A methionine on a surface helix of fungal cofilin sat at the center of this site, with hydrophobic neighbors, serines and lysines around it. The binder was a helical miniprotein of 68 residues that faced it with its second and third helices.

Target: MSFSGVKVAPECLEAFQELKLGKNLRYIVFKMNDAKTEIVVDKKSTEKDYDTFLGELPEQDCRYAVYDFEYNLGEGLRNKIVFISWSPDVSPIKSKMVYSSSKDTLRRAFTGITTDIQGTDFSEVSHETVLEKVTRK

Starting binder: PTPAEVRRALRRLRRILSRFERTGRYTLRSLIDLARYMLDAFEGEDDNAEVDYALRRLFRLLMKFENQ

Here is the predicted structure of the unmutated complex.
């Protein structure tokens, strides 16, 4: 191993396990620390309004997120945990590179995710878009 | 990094990128390794258009794996 990689802070897996085990967390937003050396938790939330979650995503910088996506197609409520890689086109290129190159390190720590979403604008992470992706697998 | 170190890193990045683009022979791991190396080499180069352009070329290759 001849290079240093971005590390995942222990709080990230702890927060994910809290969300997965049903402690009412609806979503977690992750970010790089200022030095771009470690992925940390930006926010944990129990807020069920999807538009509130979208408001957590900055328009000009990158984030990762997991969302416990709840939906009903007429046969009762279902939940699927989605992983979102948020990378707006207008983000600084160094930010886009750091997040893109570190995605697998974080993603591998999260078991039980069946839907991965790449978003470069809000239409790609809208409720309708996510619903379509979680229901077509 | 010094100006000479930046120029050296740019030459290396461009050479590797050209080989990857020409041959199509690269892996996600090799792209990630290159990205991490180059981000360290370009630390503090916030207003260098040549660095930005080279990083955008690498980013496009990385995104091919995200969209598969």
């Amino acid at each position: 191993m001849s290079f240093s990689g971005v590390k995942v802070a222990p709080e990230c897996l702890e927060a994910f396990q809290e969300l997965k085990l049903g402690k009412n967390l609806r979503y977690i937003v992750f970010k790089m620390n200022d030095a771009k050396t470690e992925i940390v938790v930006d926010k944990k939330s129990t807020e069920k309004d999807y538009d509130t979650f979208l408001g957590e995503l900055p328009e000009q910088d990158c984030r990762y997120a997991v969302y416990d996506f709840e939906y009903n197609l007429g046969e009762g409520l279902r939940n699927k945990i989605v992983f979102i890689s948020w990378s707006p086109d207008v983000s600084p290129i160094k930010s886009k590179m750091v997040y893109s190159s570190s995605k697998d390190t974080l993603r591998r720590a999260f078991t039980g995710i069946t839907t991965d979403i790449q978003g470069t604008d809000f239409s790609e992470v809208s409720h309708e878009t996510v619903l379509e992706k979680v229901t077509r697998k | 990094p010094t100006p000479a170190e930046v120029r050296r890193a740019l030459r290396r990045l461009r050479r590797i990128l050209s080989r990857f683009e020409r041959t199509g022979r690269y892996t996600l791991r090799s792209l990630i390794d290159l990205a991490r190396y180059m981000l360290d080499a370009f630390e503090g180069e916030d207003d260098n258009a040549e660095v930005d352009y080279a990083l955008r070329r690498l980013f496009r290759l990385l995104m091919k794996f995200e969209n598969q």

All structures and binding effects here were computed, not measured, and may be mistaken. Each variant was made from the incumbent, the best design up to that point, and compared with it. Every swap was in the binder.

### Position 46

Swapping aspartate 46 to glycine decreased predicted affinity. This loop aspartate had formed a salt bridge with cofilin's Lys94, and the variant could not be placed reliably on the target. Losing the charge pair, or loosening the loop with glycine, may have been responsible.

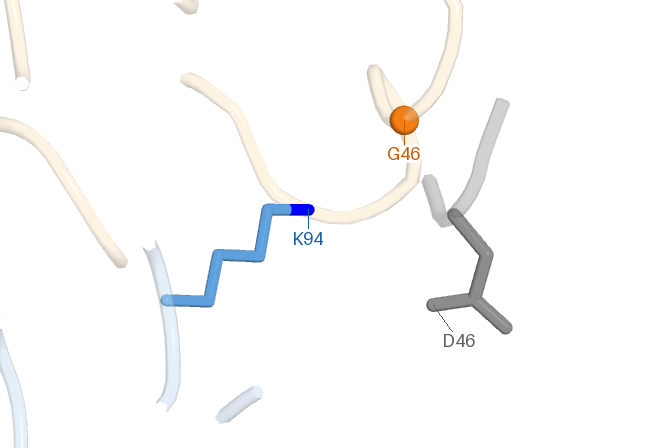
Aspartate 46 to glycine beside cofilin's Lys94, with the old side chain in gray, the new residue in orange and the target in blue. The close-ups each come from a single predicted structure, whose polar contacts are dashed; the discussion ignores those that don't recur across predictions.

### Position 32

Isoleucine 32 to tyrosine, in helix 2, was expected to hurt. The isoleucine had rested against the target's Ser101, whereas tyrosine left the binding geometry uncertain. A long aromatic side chain may have fitted poorly so near the target helix.

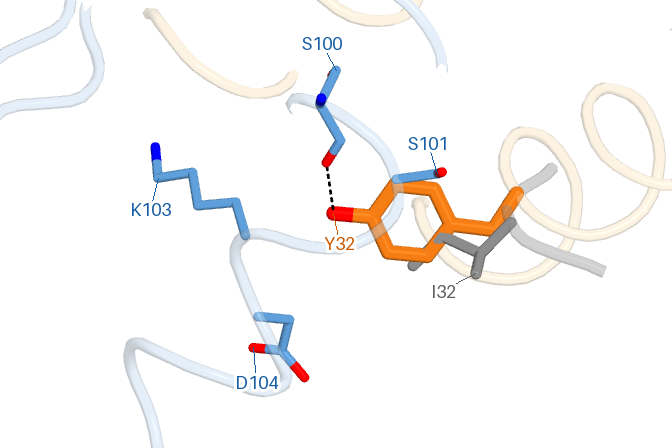
Isoleucine 32 to tyrosine, with cofilin's Ser100, Ser101, Lys103 and Asp104.

### Position 35

The variant with alanine 35 to asparagine scored below the incumbent. From helix 2, the alanine had just grazed cofilin's Met97 and Ser101. No dependable complex emerged with asparagine, whose larger, polar side chain probably lacked room or hydrogen-bond partners.

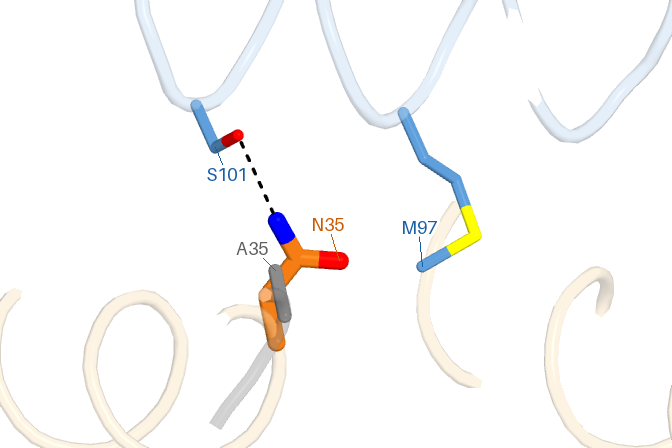
Alanine 35 to asparagine near the target's Met97 and Ser101.

### Position 66

Changing glutamate 66 to phenylalanine increased predicted affinity. Near the end of helix 3, the glutamate had made a salt bridge with cofilin's Lys103. The ring still lay against that lysine and also reached the target's Ser100, while binder Glu45 gained a backbone hydrogen bond to cofilin's Lys94. Much of a lysine side chain is hydrocarbon, and covering it may have been worth more than pairing with its charge. The swap was carried forward.

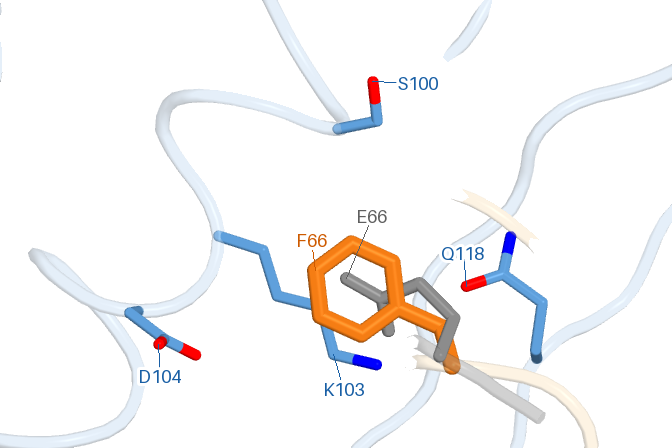
Glutamate 66 to phenylalanine among cofilin's Ser100, Lys103, Asp104 and Gln118.

### Positions 32 and 55

Together, isoleucine 32 to aspartate and leucine 55 to glutamate were predicted to destabilize the complex severely. The isoleucine had met the target's Ser101, and the leucine, in helix 3, the target's Ile93. The variant had no convincing bound arrangement. Burying carboxylates in place of hydrocarbon was probably costly, though neither swap could be blamed alone.

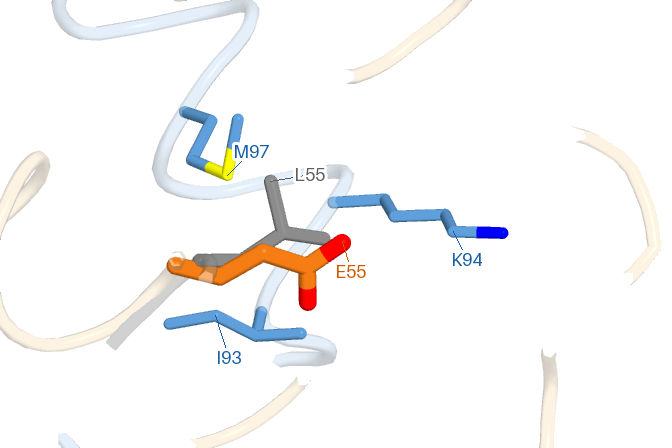
Leucine 55 to glutamate, with the target's Ile93, Lys94 and Met97.

### Position 28

Leucine 28 to proline was predicted to diminish binding. Neither residue touched cofilin consistently, so the contacts did not explain the drop. Proline lacks a backbone amide hydrogen and may have disturbed the beginning of helix 2.

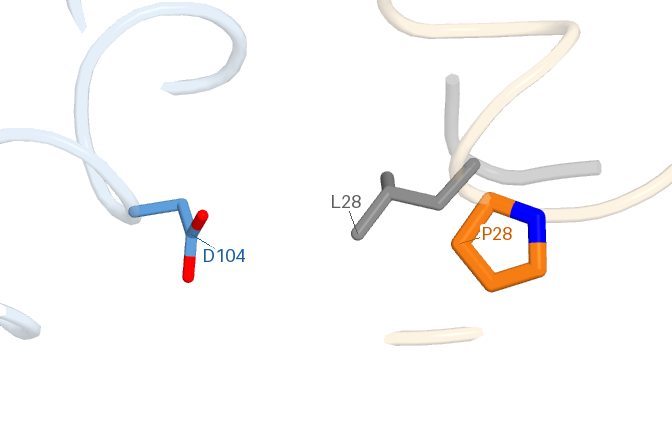
Leucine 28 to proline, shown with cofilin's Asp104.

### Position 36

Swapping arginine 36 to histidine was expected to help, and this variant became the incumbent. The helix 2 arginine had brushed cofilin's Phe3 and Gly5, and histidine made similarly faint contact with its Ser4, Gly5 and Ser101. Nearby, binder Ala35 settled against the target's Met97, while binder Leu39 lost contact with the target's Lys94. The benefit may have been indirect, with a shorter side chain letting the helix seat differently.

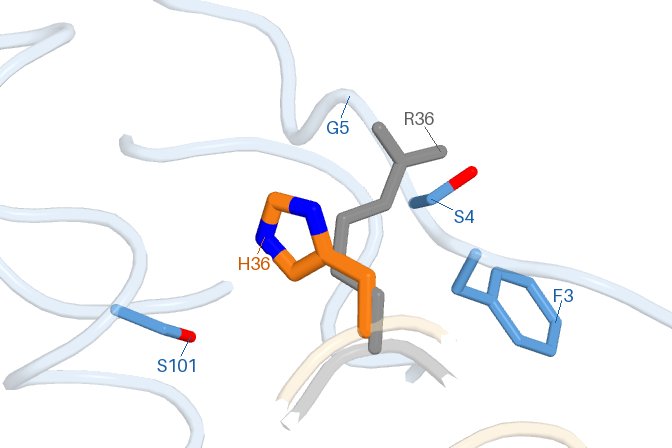
Arginine 36 to histidine, with the target's Phe3, Ser4, Gly5 and Ser101.

### Position 59

With phenylalanine 59 to serine, predicted affinity decreased sharply. This helix 3 ring had spanned cofilin's Ile93, Lys96 and Ser100, and without it the binder's placement became unreliable. A small hydroxyl side chain presumably could not cover that surface.

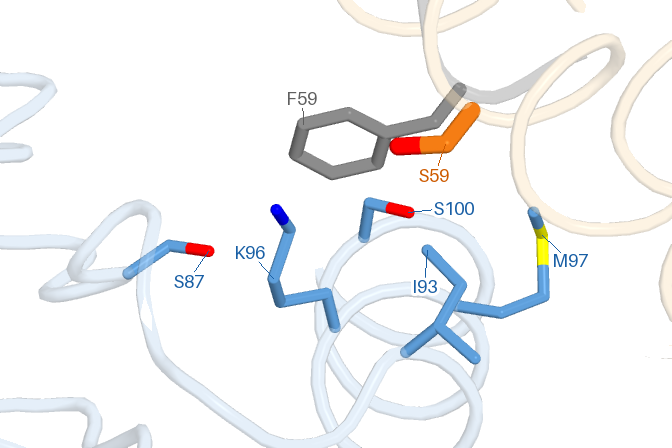
Phenylalanine 59 to serine, with cofilin's Ser87, Ile93, Lys96, Met97 and Ser100.

### Position 35 again

Alanine 35 to lysine scored far below the incumbent. The alanine's methyl group by now lay against the target's Met97, and lysine gave no trustworthy model of the complex. As with asparagine, the likely problem was a bigger, polar residue in a tight, greasy spot, here with a charge to bury too.

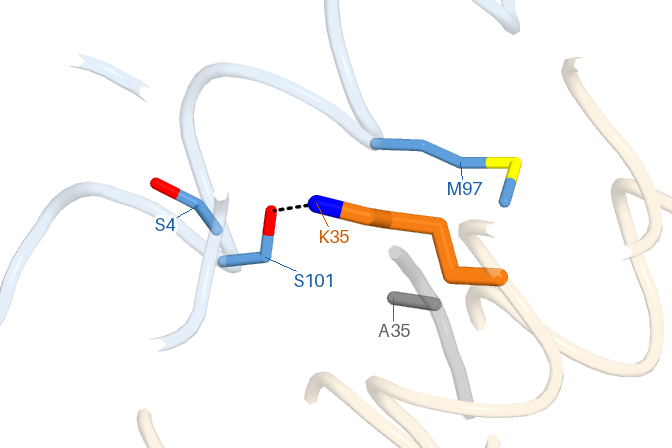
Alanine 35 to lysine near the target's Ser4, Met97 and Ser101.

### Position 58

Changing leucine 58 to phenylalanine, in helix 3, was predicted to destabilize the complex. Both residues contacted cofilin's Met97, but their surroundings shifted. Binder Met38 reached that methionine as Ala35 lost it, and binder Leu55 picked up the target's Lys94. Two hydrogen bonds involving backbone atoms disappeared, from binder Asp40 to cofilin's Ser2 and from binder Glu45 to cofilin's Lys94. The bulkier ring may have crowded the methionine and displaced helix 2.

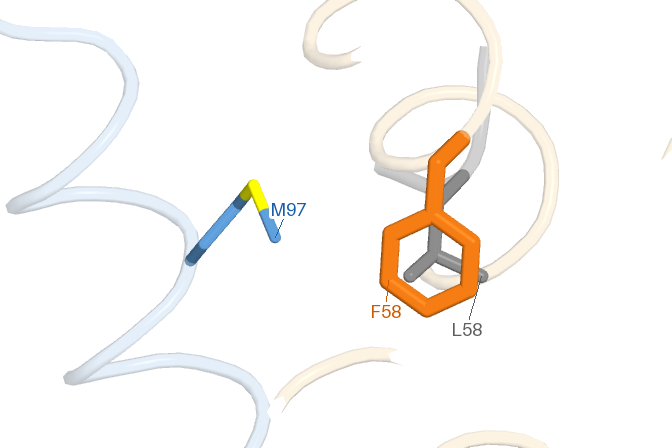
Leucine 58 to phenylalanine beside cofilin's Met97.

### Position 62

Leucine 62 to phenylalanine was predicted to boost binding greatly, and it was kept. One turn along helix 3 from position 58, the leucine had only skimmed cofilin's Met97 and Ser100. The ring pressed against both and against the neighboring Ser101, apparently filling space the leucine had left open.

Elsewhere, the binder's Leu28, Leu55 and Phe59 gained contacts with the target's Asp104, Lys94 and Ser87, respectively. Phe59 gave up the target's Ser100, and binder Asp40 lost its hydrogen bond to the backbone of cofilin's Ser2.

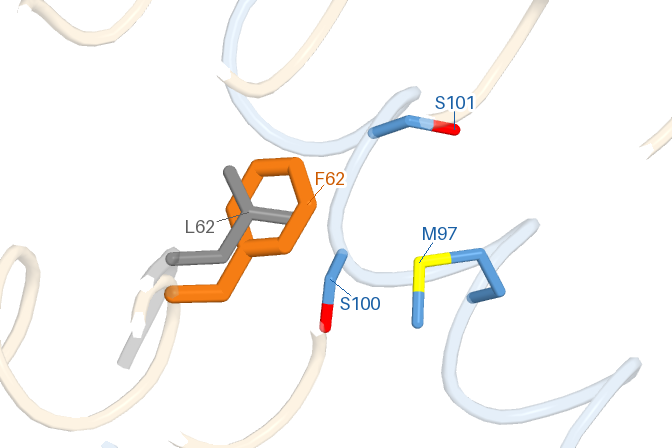
Leucine 62 to phenylalanine, with the target's Met97, Ser100 and Ser101.

### Positions 56 and 58

Pairing arginine 56 to leucine with leucine 58 to arginine was expected to hurt badly. In helix 3, Arg56 had leaned on cofilin's Ile93, close to the like charge of its Lys96, while Leu58 had covered its Met97. The variant's binding mode was unresolved. Putting a charge beside the methionine plausibly outweighed any relief of repulsion, but the swaps were not tested separately.

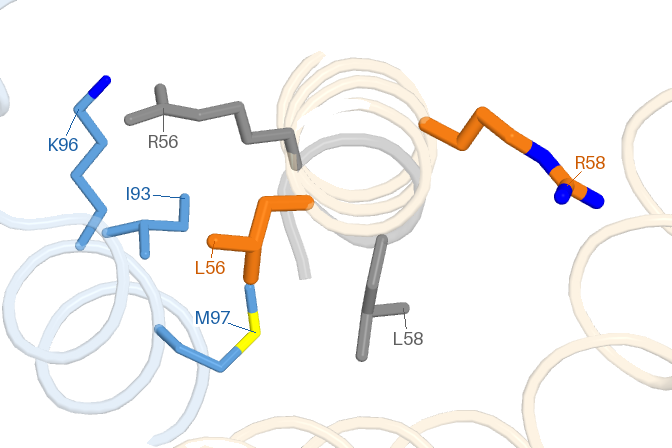
Arginine 56 to leucine and leucine 58 to arginine, overlaid on the earlier design's pose, with cofilin's Ile93, Lys96 and Met97.

### Positions 63 and 66

Methionine 63 to glutamine plus phenylalanine 66 to tyrosine left predicted affinity about unchanged, so the incumbent stayed. The methionine had contacted cofilin's Gln118, whereas glutamine only grazed its Thr120. Tyrosine preserved the ring's contacts with the target's Ser100, Lys103 and Gln118 and added a hydrogen bond to the Ser100 backbone. Binder Asn67 also reached Gln118. Gains and losses at this end of helix 3 may have canceled.

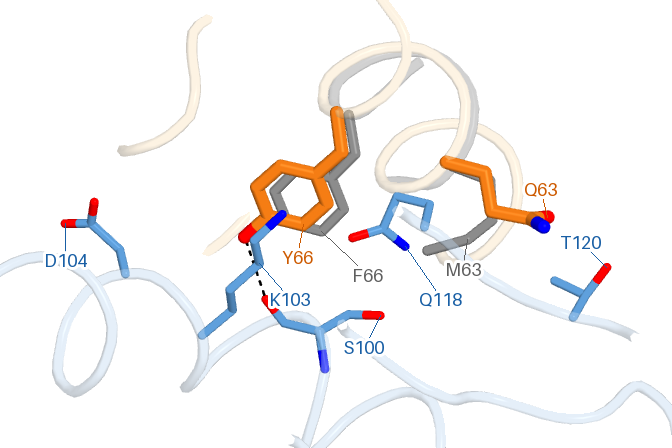
Methionine 63 to glutamine and phenylalanine 66 to tyrosine, with cofilin's Ser100, Lys103, Asp104, Gln118 and Thr120.

### Position 40

Aspartate 40 to alanine scored about level with the incumbent and was not kept. This helix 2 position traded contact with the target's Ser2 for its Phe3, suggesting that the carboxylate contributed little overall.

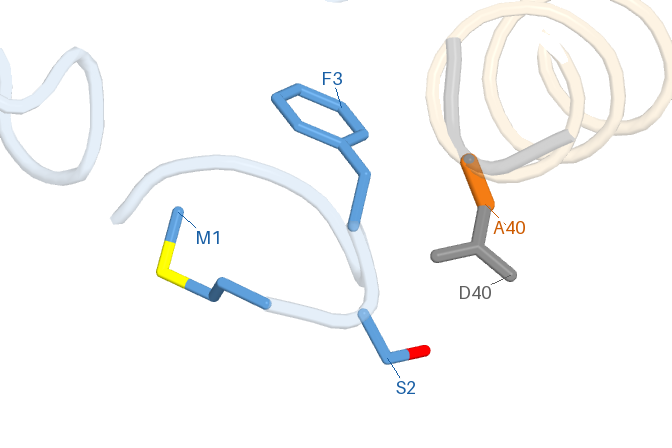
Aspartate 40 to alanine beside the target's Met1, Ser2 and Phe3.

### Positions 36 and 59

Combining histidine 36 to tyrosine with phenylalanine 59 to tyrosine was expected to make little difference, and neither was carried forward. Tyr36 added cofilin's Ser4 to the histidine's contacts with Phe3 and Gly5. Tyr59 held the target's Ile93 and Lys96 but lost its Ser87. Binder Ile32 and Leu55 also parted from cofilin's Ser101 and Lys94, respectively. Both rings seemed tolerated, although opposing effects could have been hidden.

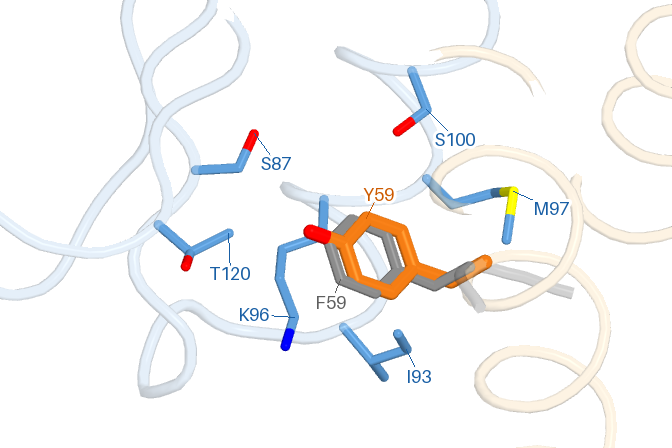
Phenylalanine 59 to tyrosine among cofilin's Ser87, Ile93, Lys96, Met97, Ser100 and Thr120.

### Positions 13 and 45

Leucine 13 to serine with glutamate 45 to phenylalanine was predicted to stabilize the complex, and both swaps were kept. Position 13, in helix 1, made no lasting contact with cofilin before or after. The loop glutamate had lightly touched the target's Lys94, while phenylalanine found no consistent partner. That lysine also lost its backbone hydrogen bond with binder Phe42, its salt bridge with Asp46 and its contact with Leu55. The contacts did not explain the gain, and neither swap could be credited alone.

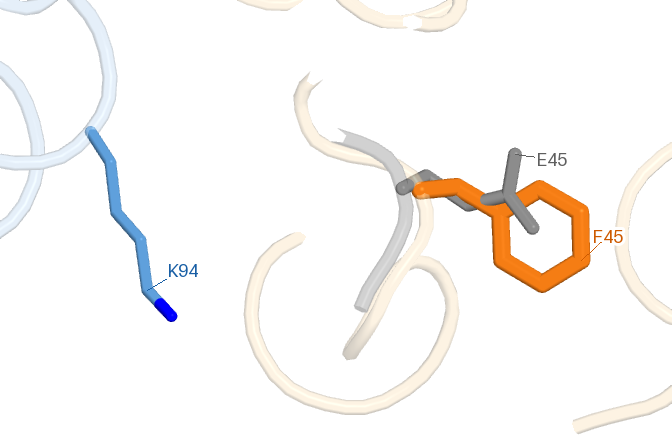
Glutamate 45 to phenylalanine, shown with cofilin's Lys94.

### What the target favored

That last variant was the best overall. It carried Ser13, His36, Phe45, Phe62 and Phe66, scored far above the start and had a confidently predicted interface.

Final binder: PTPAEVRRALRRSRRILSRFERTGRYTLRSLIDLAHYMLDAFEGFDDNAEVDYALRRLFRLFMKFFNQ

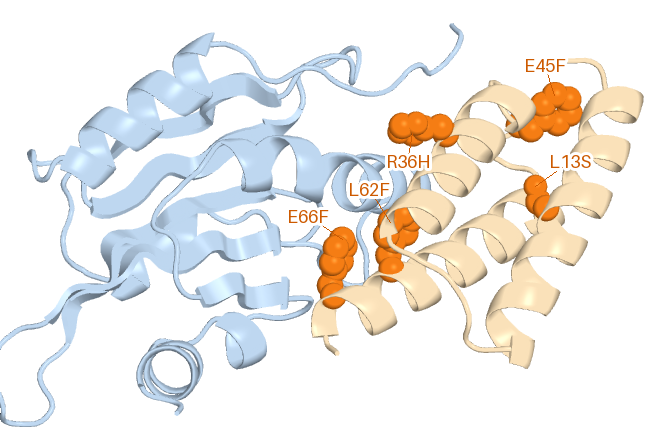
The final complex, with cofilin in pale blue, the binder in pale orange and side chains that differ from the start as orange spheres.

The predictions favored a closely fitted hydrophobic face around cofilin's Met97 and Ile93. On binder helix 3, that meant leucines at 55 and 58, followed by aromatic rings at 59, 62 and 66 running along the target helix to Lys103. Helix 2 supplied isoleucine at 32, a small alanine at 35 and Leu39 against the target's Phe3, Met97 and Val98, with histidine preferred over arginine at 36.

Polar contacts at the rim looked more negotiable. Binder Asp40 and Glu43 hydrogen-bonded to cofilin's N-terminus in the final model, but alanine had served about as well at 40. The predictions disfavored glycine at 46, proline at 28, extra bulk at 32, 35 or 58, and especially losing the ring at 59 or putting charges into the hydrophobic center.